The target is a DUF1425 domain-containing protein from Rhodospirillales.

Target sequence: MIAIGLGLGLTACAPVPPPPAPPPTDPRVFILPDVPITADAPAVSTQAGLLRVTVRLVNRTPMDIPVVATTDWADAQGRPIRSTVSAPRRLTVPRFGDAVVDSVAPRATAAAFRVRVEFDPAAP

Starting nanobody, numbered sequentially along the chain: QVQLQESGGGLVQAGGSLRLSCAASGNISSNMPMGWYRQAPGKEREFVAGIHGSRTFYADSVKGRFTISRDNAKNTVYLQMNSLKPEDTAVYYCAALDLSQAKYYWGQGTQVTVSS

The two are predicted to dock like this:
């Protein structure tokens, strides 16, 4: 179960160089301070006239990191868009790997978003 | 640039206890994941325990026997090792991960030898 070595590729325990530094954090993705992962800049597109946001979460630790990702949407005036379809996503970011959060806006009036990532409180 | 210095290793009988310390200096953040790895002769380095923020993580082989903790005022991480077994014999390395740089820093290691 224990990750041996220092990263993907697992050439001997020490000599694999780490991947390049991630880009600066995007303010539209907020990873709570106790979550030891990073995020790439969100990819924004449209799906059937609705905003679609894709966020890649990267885990460079030897531990699987279970998280809950919540996407909040707002209209062009910054007013929150409430919807039951914006349910939190539960996922595990695998050790030395990545996972993707994919969210579609609940309404065509959505113009802004914020993704919040925290440890999954229900995980073992 | 982060520098890590382990201490507290030594020879101990099976069933005994040791506490390892890892003093960190340089550009240290309390947000930096830190932890302990170990390497027995002829084996690959393996994860033992980690700490990030208030969360702690353990390899299955040490759960219930080892406890990791951090003193942020001293920039020091501790590994309390209880109920030691001969199979815990290894060089123990402190490690820190700079999330923003995706870079691991390593200490020089401290020897732990558990005699039966």

All structures and effects on binding described here are computed, not measured.

The first step makes the swaps Ser100Glu/Ala102Tyr in the binder's CDR3. The starting design has no reliable placement on the target, so the original residues have no assignable contacts. The pair is computed to be unfavorable. The variant cannot be placed either, leaving the cost of the added charge and bulk unexplained.

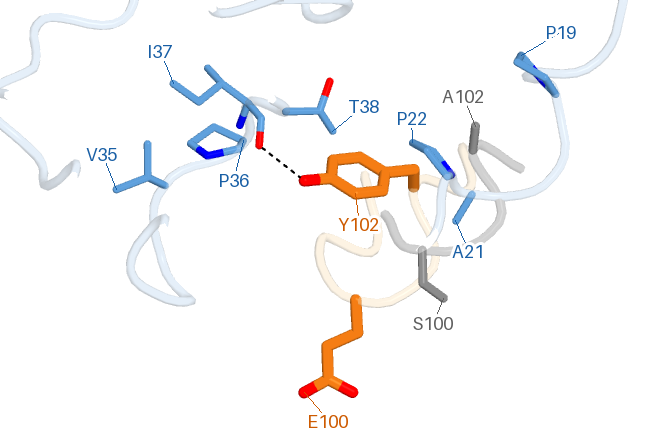
Ser100Glu/Ala102Tyr, with old side chains in gray, new ones in orange and target residues, including Pro22, Pro36 and Thr38, in blue. Here and below, any dashes link polar atoms that lie close in one sampled model; the description keeps to bonds found in a majority of the models.

The starting design remains the template, the best design so far, and receives His52Gly/Leu97Phe in CDR2 and CDR3. These swaps are predicted to be damaging. No dependable pose emerges to suggest why.

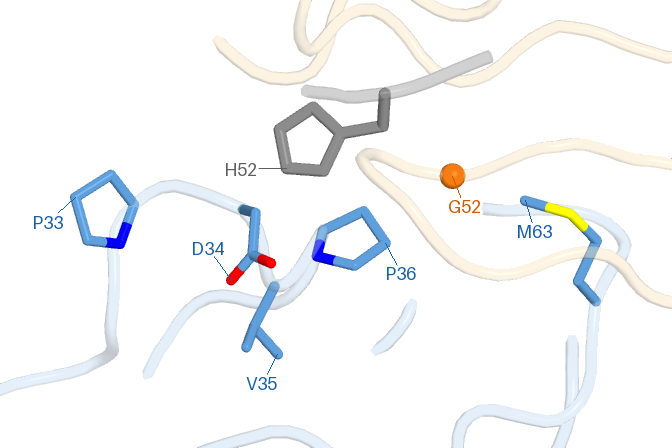
His52Gly, shown with target Pro33, Asp34, Val35 and Pro36.

His52Tyr alone puts a larger aromatic ring in CDR2. It is predicted to be tolerated, with no clear gain, and is not kept. The variant can be placed, however, with Tyr52 against target Pro36 and Ile65.

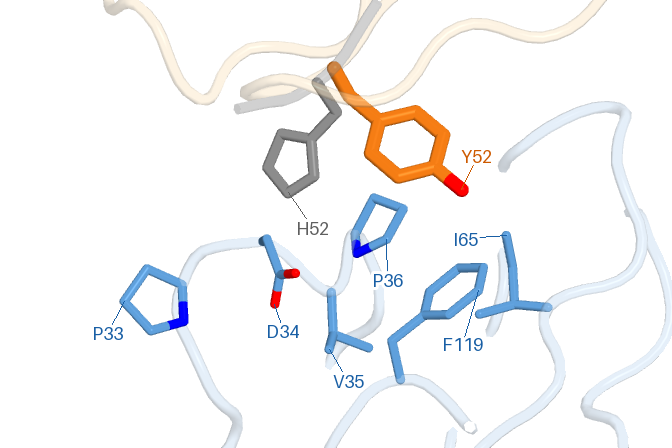
His52Tyr, shown with target Pro36, Ile65 and Phe119.

Ala102Tyr/Tyr104Trp enlarges two CDR3 residues whose partners in the template are unknown. The pair is predicted to destabilize the complex. Its placement is too uncertain to support a structural explanation.

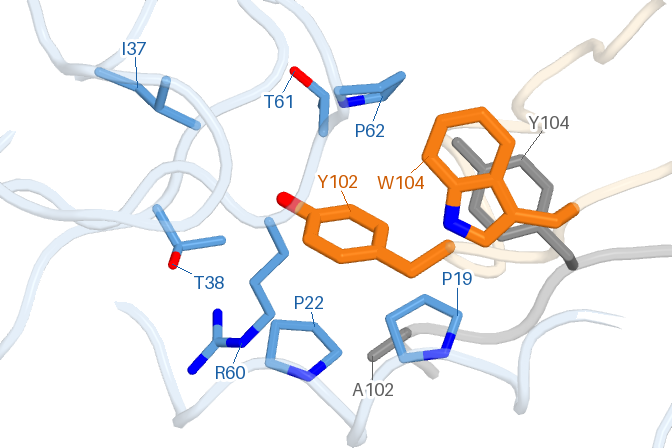
Ala102Tyr/Tyr104Trp, with target Thr38, Arg60, Thr61 and Pro62.

Gly53Asn adds a small polar side chain at a CDR2 position with no assigned contacts. It is predicted to be advantageous and enters the template. Asn53 hydrogen-bonds to the backbone of target Pro33 and rests against target Asp34. The amide may help anchor CDR2 to this target loop.

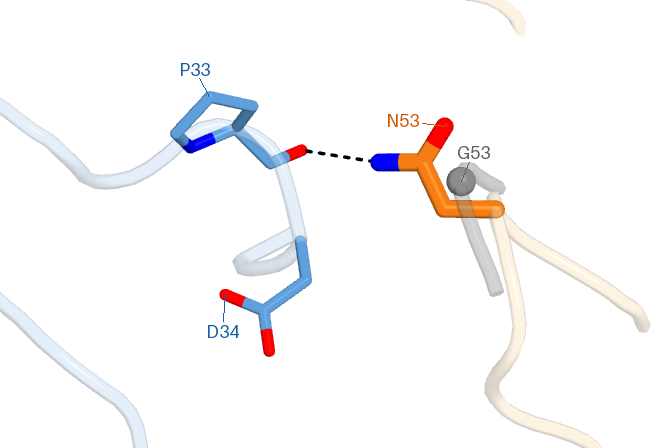
Gly53Asn, shown with target Pro33 and Asp34.

Asn53Gly/Phe57Tyr removes that amide and adds a hydroxyl to CDR2 Phe57, which lies against target Met63 and Phe119. The combination is computed to be unfavorable. Gly53 makes no lasting contact, and Tyr57 keeps only Met63. Binder His52 moves its hydrogen bond from the backbone of target Pro33 to that of Asp34 and meets target Val35, while binder Asn31 bonds to the target Pro33 backbone. This rearrangement apparently fails to offset the losses.

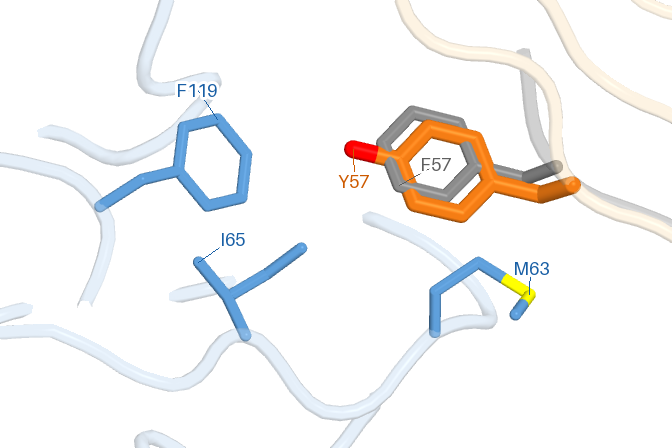
Phe57Tyr, with target Met63, Ile65 and Phe119.

Phe57Leu/Tyr104Ser replaces the same ring along with binder Tyr104, which hydrogen-bonds to the backbone of target Arg60. The step is predicted to be severely damaging. No reliable pose remains, and the loss of either aromatic side chain could be responsible.

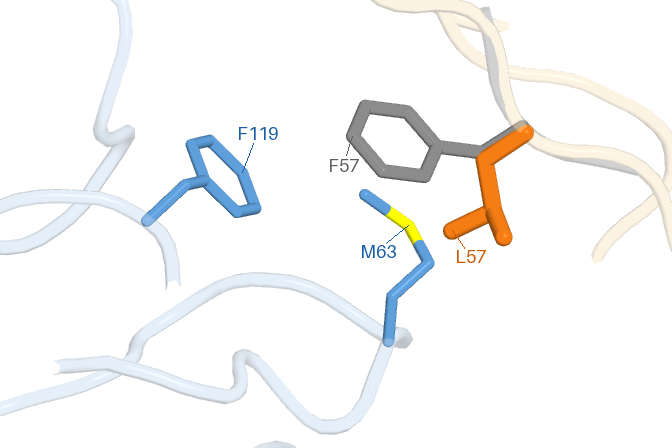
Phe57Leu overlaid on the template's pose, with target Met63 and Phe119.

Phe57Tyr/Tyr104Ile revisits these two positions, which contact target Met63, Phe119 and Arg60. It is predicted to destabilize the complex strongly, and the binder's placement becomes uncertain. Isoleucine cannot form a side-chain hydrogen bond, but the hydroxyl at position 57 may also suit its nonpolar surroundings poorly.

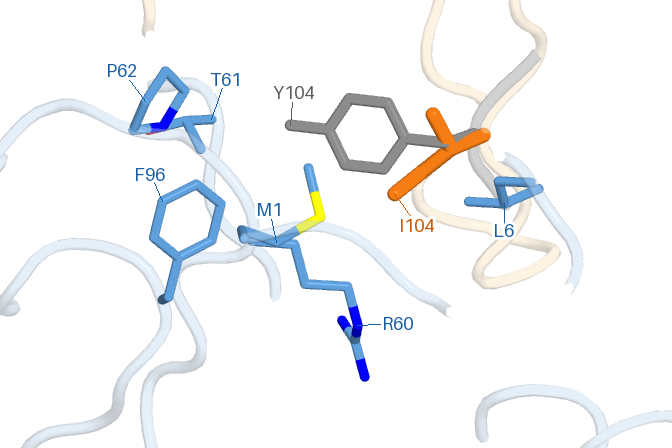
Tyr104Ile overlaid on the template's pose, with target Arg60, Thr61, Pro62 and Phe96.

His52Tyr is now tried beside Asn53. In this template, His52 hydrogen-bonds to the backbone of target Pro33 and touches target Asp34 and Pro36. The swap is computed to be unfavorable and yields no trustworthy pose. Since it was neutral in the starting design, its effect seems to depend on the surrounding binder residues.

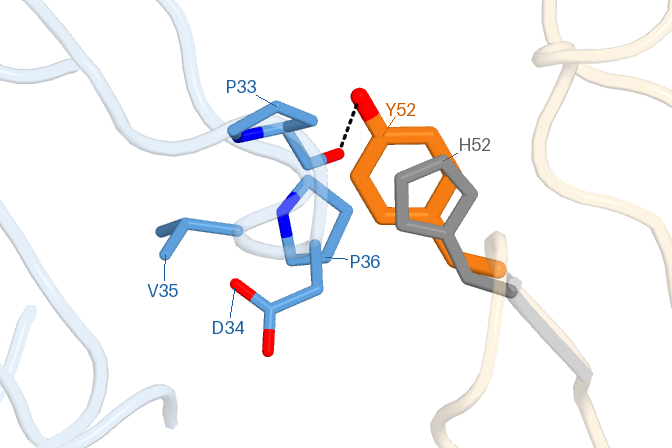
His52Tyr, with target residues Pro33 through Pro36.

Phe57Ile/Ala102Trp changes the ring against target Met63 and Phe119 and the small side chain against target Arg60. The pair is predicted to be highly damaging. The variant has no settled position; lost aromatic packing and crowding near Arg60 are both plausible causes.

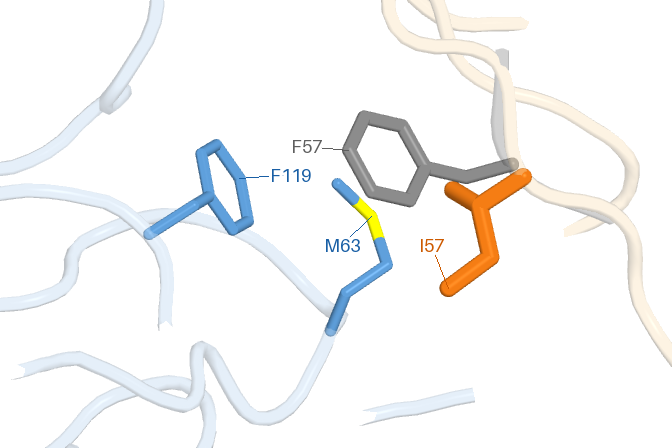
Phe57Ile superimposed on the template's pose, with target Met63 and Phe119.

Phe57Pro changes only the residue facing target Met63 and Phe119. It is predicted to destabilize the complex, and the pose becomes unreliable. Proline probably cannot cover this nonpolar patch as phenylalanine does, and it may also distort the binder's backbone.

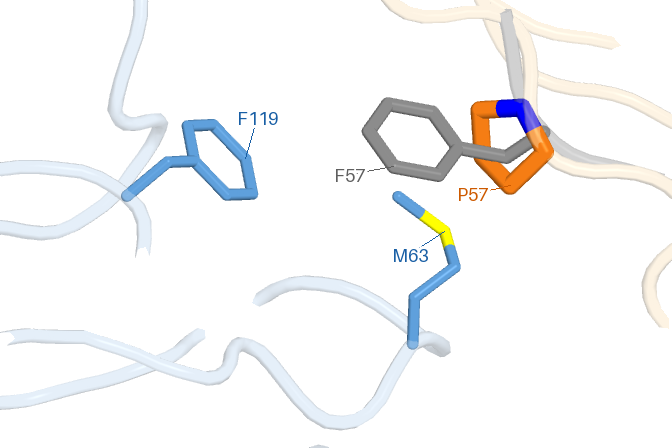
Phe57Pro overlaid on the template's pose, with target Met63 and Phe119.

Pro33Trp/Lys103Gln alters the binder's own Pro33, a CDR1 residue that grazes target Pro36, and CDR3 Lys103, which has no persistent partner. The step is predicted to stabilize the complex greatly, and both swaps join the template. Trp33 lies against target Pro36, Thr61 and Pro62, whereas Gln103 only brushes target Pro19. Binder Asn53 gains packing with target Pro33, and binder Phe57 with target Pro36. A broad indole bridging two target loops is a plausible explanation, although neither swap is tested alone.

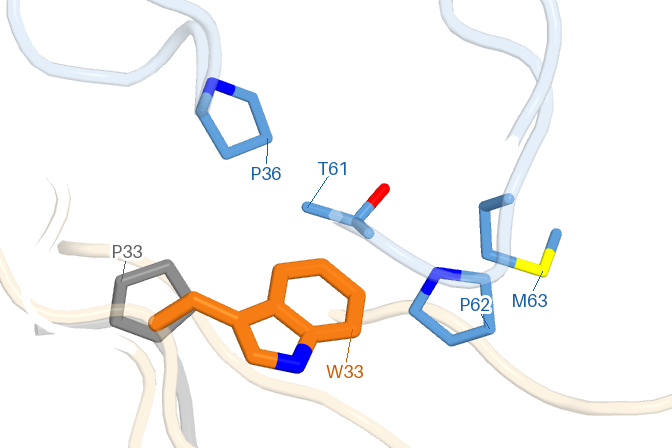
Binder swap Pro33Trp, with target Pro36, Thr61, Pro62 and Met63.

Leu97Trp/Tyr104Leu changes two partners of target Arg60: Leu97 leans on it, and Tyr104 bonds to its backbone. The result is computed to be very unfavorable, with no credible placement. Tryptophan may be too large here, though its effect cannot be separated from that of removing the tyrosine.

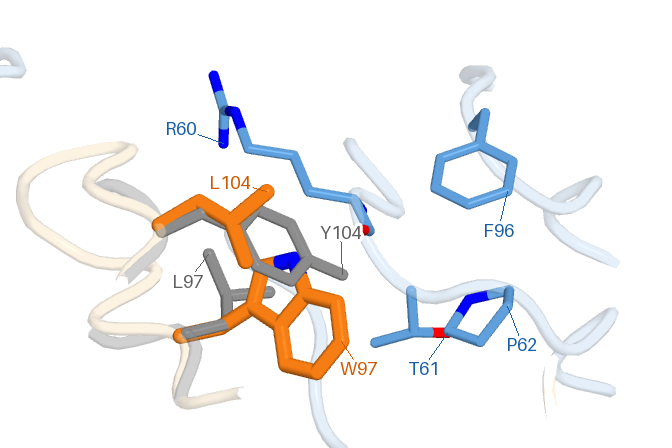
Leu97Trp/Tyr104Leu overlaid on the template's pose, with target Arg60, Pro62 and Phe96.

Leu97Val/Leu99Phe shortens the leucine beside target Arg60 and enlarges the one against target Pro36. These CDR3 swaps are predicted to be severely damaging. New contacts cannot be assigned, but one or both sites may favor leucine's length and shape.

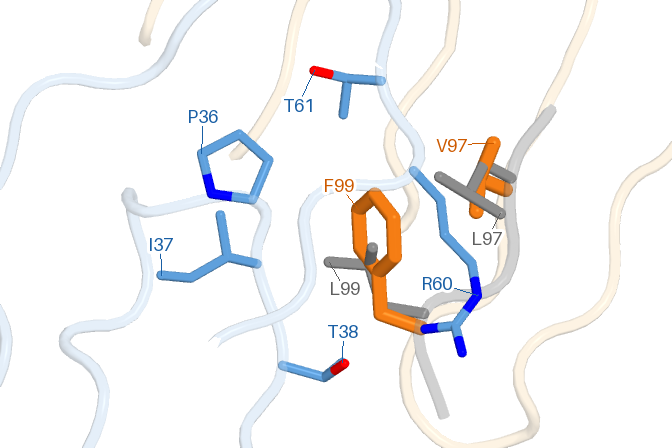
Leu97Val/Leu99Phe superimposed on the template's pose, with target Pro36, Thr38 and Arg60.

His52Tyr/Tyr104Gln replaces two residues that hydrogen-bond to the target backbone, at Pro33 and Arg60 respectively. His52 also touches target Asp34, Val35 and Pro36. The pair is predicted to be advantageous and is carried forward. Tyr52 keeps the packing without the hydrogen bond, Gln104 has no stable contact, and the backbone of binder Leu99 gains a hydrogen bond to target Arg60. Neither lost bond is therefore essential in this model. The gain may reflect CDR3 settling differently, or Tyr52 fitting better once Trp33 is present.

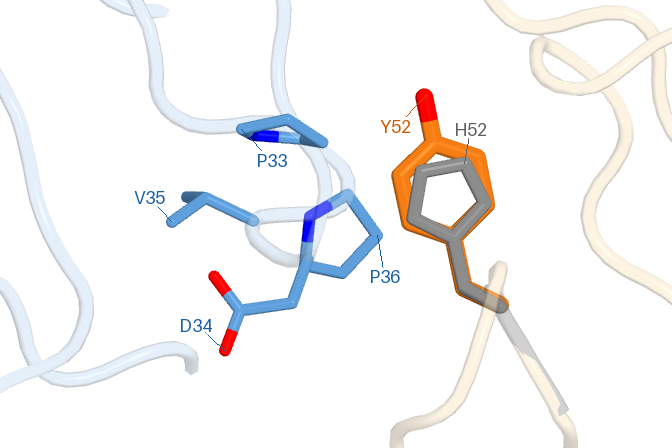
His52Tyr, shown with target Pro33, Asp34, Val35 and Pro36.

Leu97Asn/Leu99Asn puts polar amides in place of the leucines against target Arg60 and Pro36. It is predicted to destabilize the complex sharply, leaving no dependable pose. Asparagine is probably too short and polar to reproduce their packing.

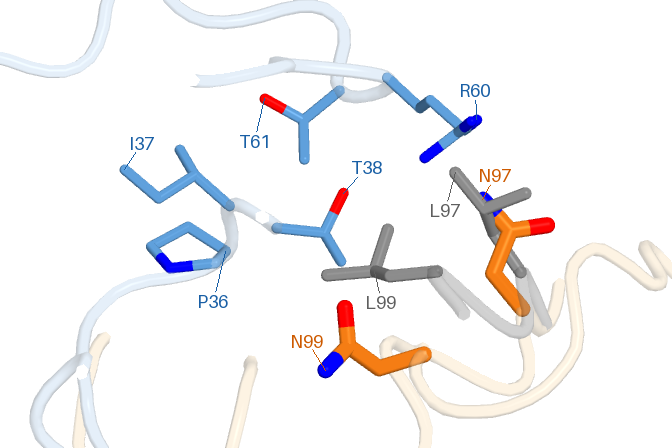
Leu97Asn/Leu99Asn overlaid on the template's pose, with target Pro36, Thr38 and Arg60.

Leu99Phe/Ser100Glu changes Leu99, which contacts target Pro36 and Arg60, and Ser100, which skims target Thr38. The step is computed to be strongly unfavorable. The binder shifts, bringing Phe99 against target Pro36, Thr38 and Thr61, while Glu100 only grazes target Ala21 and Pro22. Target Arg60 loses both its hydrogen bond to the binder backbone at position 99 and its contact with binder Ala102. These losses may outweigh the new packing.

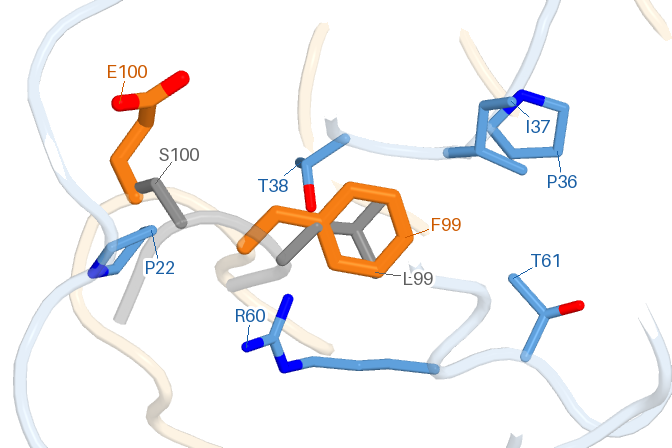
Leu99Phe/Ser100Glu, with the template overlaid on the new pose and target Pro22, Pro36, Thr38 and Arg60 drawn.

Asn53Phe/Leu99Gly replaces the amide bonded to the backbone of target Pro33 and the leucine covering target Pro36. It is predicted to be highly damaging. The variant cannot be placed reliably, perhaps because CDR2 and CDR3 each lose an anchor.

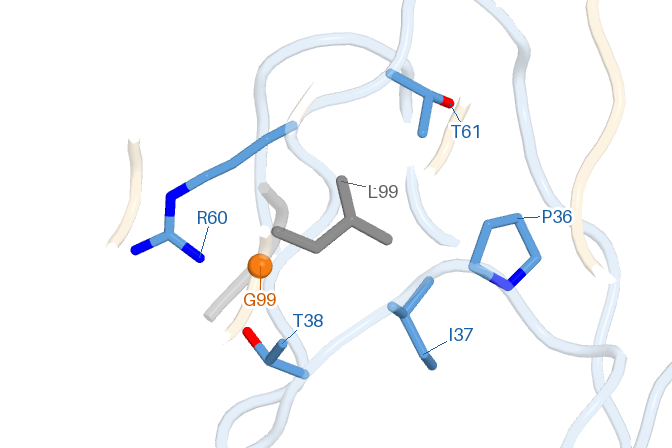
Leu99Gly overlaid on the template's pose, with target Pro36, Thr38 and Arg60.

The best design carries Pro33Trp/His52Tyr/Gly53Asn/Lys103Gln/Tyr104Gln. It is computed to be far more favorable than the starting nanobody, and its interface is modelled with confidence.

Final sequence: QVQLQESGGGLVQAGGSLRLSCAASGNISSNMWMGWYRQAPGKEREFVAGIYNSRTFYADSVKGRFTISRDNAKNTVYLQMNSLKPEDTAVYYCAALDLSQAQQYWGQGTQVTVSS

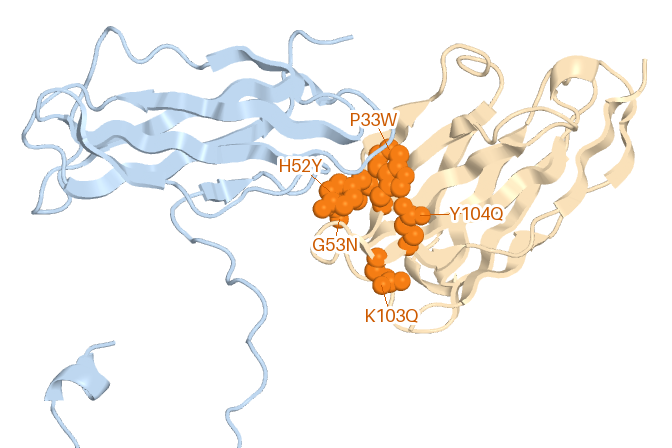
The whole final complex, with the target in pale blue, the binder in pale orange and side chains that differ from the start as orange spheres.

The predictions favor a binder that spans two target loops, Pro33 to Thr38 and Arg60 to Met63, largely with aromatic and aliphatic side chains. Binder Trp33 bridges target Pro36, Thr61 and Pro62, and binder Phe57 covers target Pro36, Met63, Ile65 and Phe119. Framework Tyr37 and Phe47 add packing at target Pro62. In CDR2, a small hydrogen-bonding residue is favored at position 53, where asparagine gives the only gain traced to a single swap. Binder Arg55 forms a salt bridge with target Asp34, while the value of binder Tyr52 depends on context. In CDR3, the favored arrangement keeps Leu97 and a small Ala102 against target Arg60, with Leu99 covering target Pro36 and bonding to Arg60 through its backbone. Binder position 104 need not be aromatic.

The predictions argue against removing the binder's Asn53, replacing Phe57, changing the size or polarity of Leu97 and Leu99, or enlarging Ala102, although most of this evidence comes from paired swaps.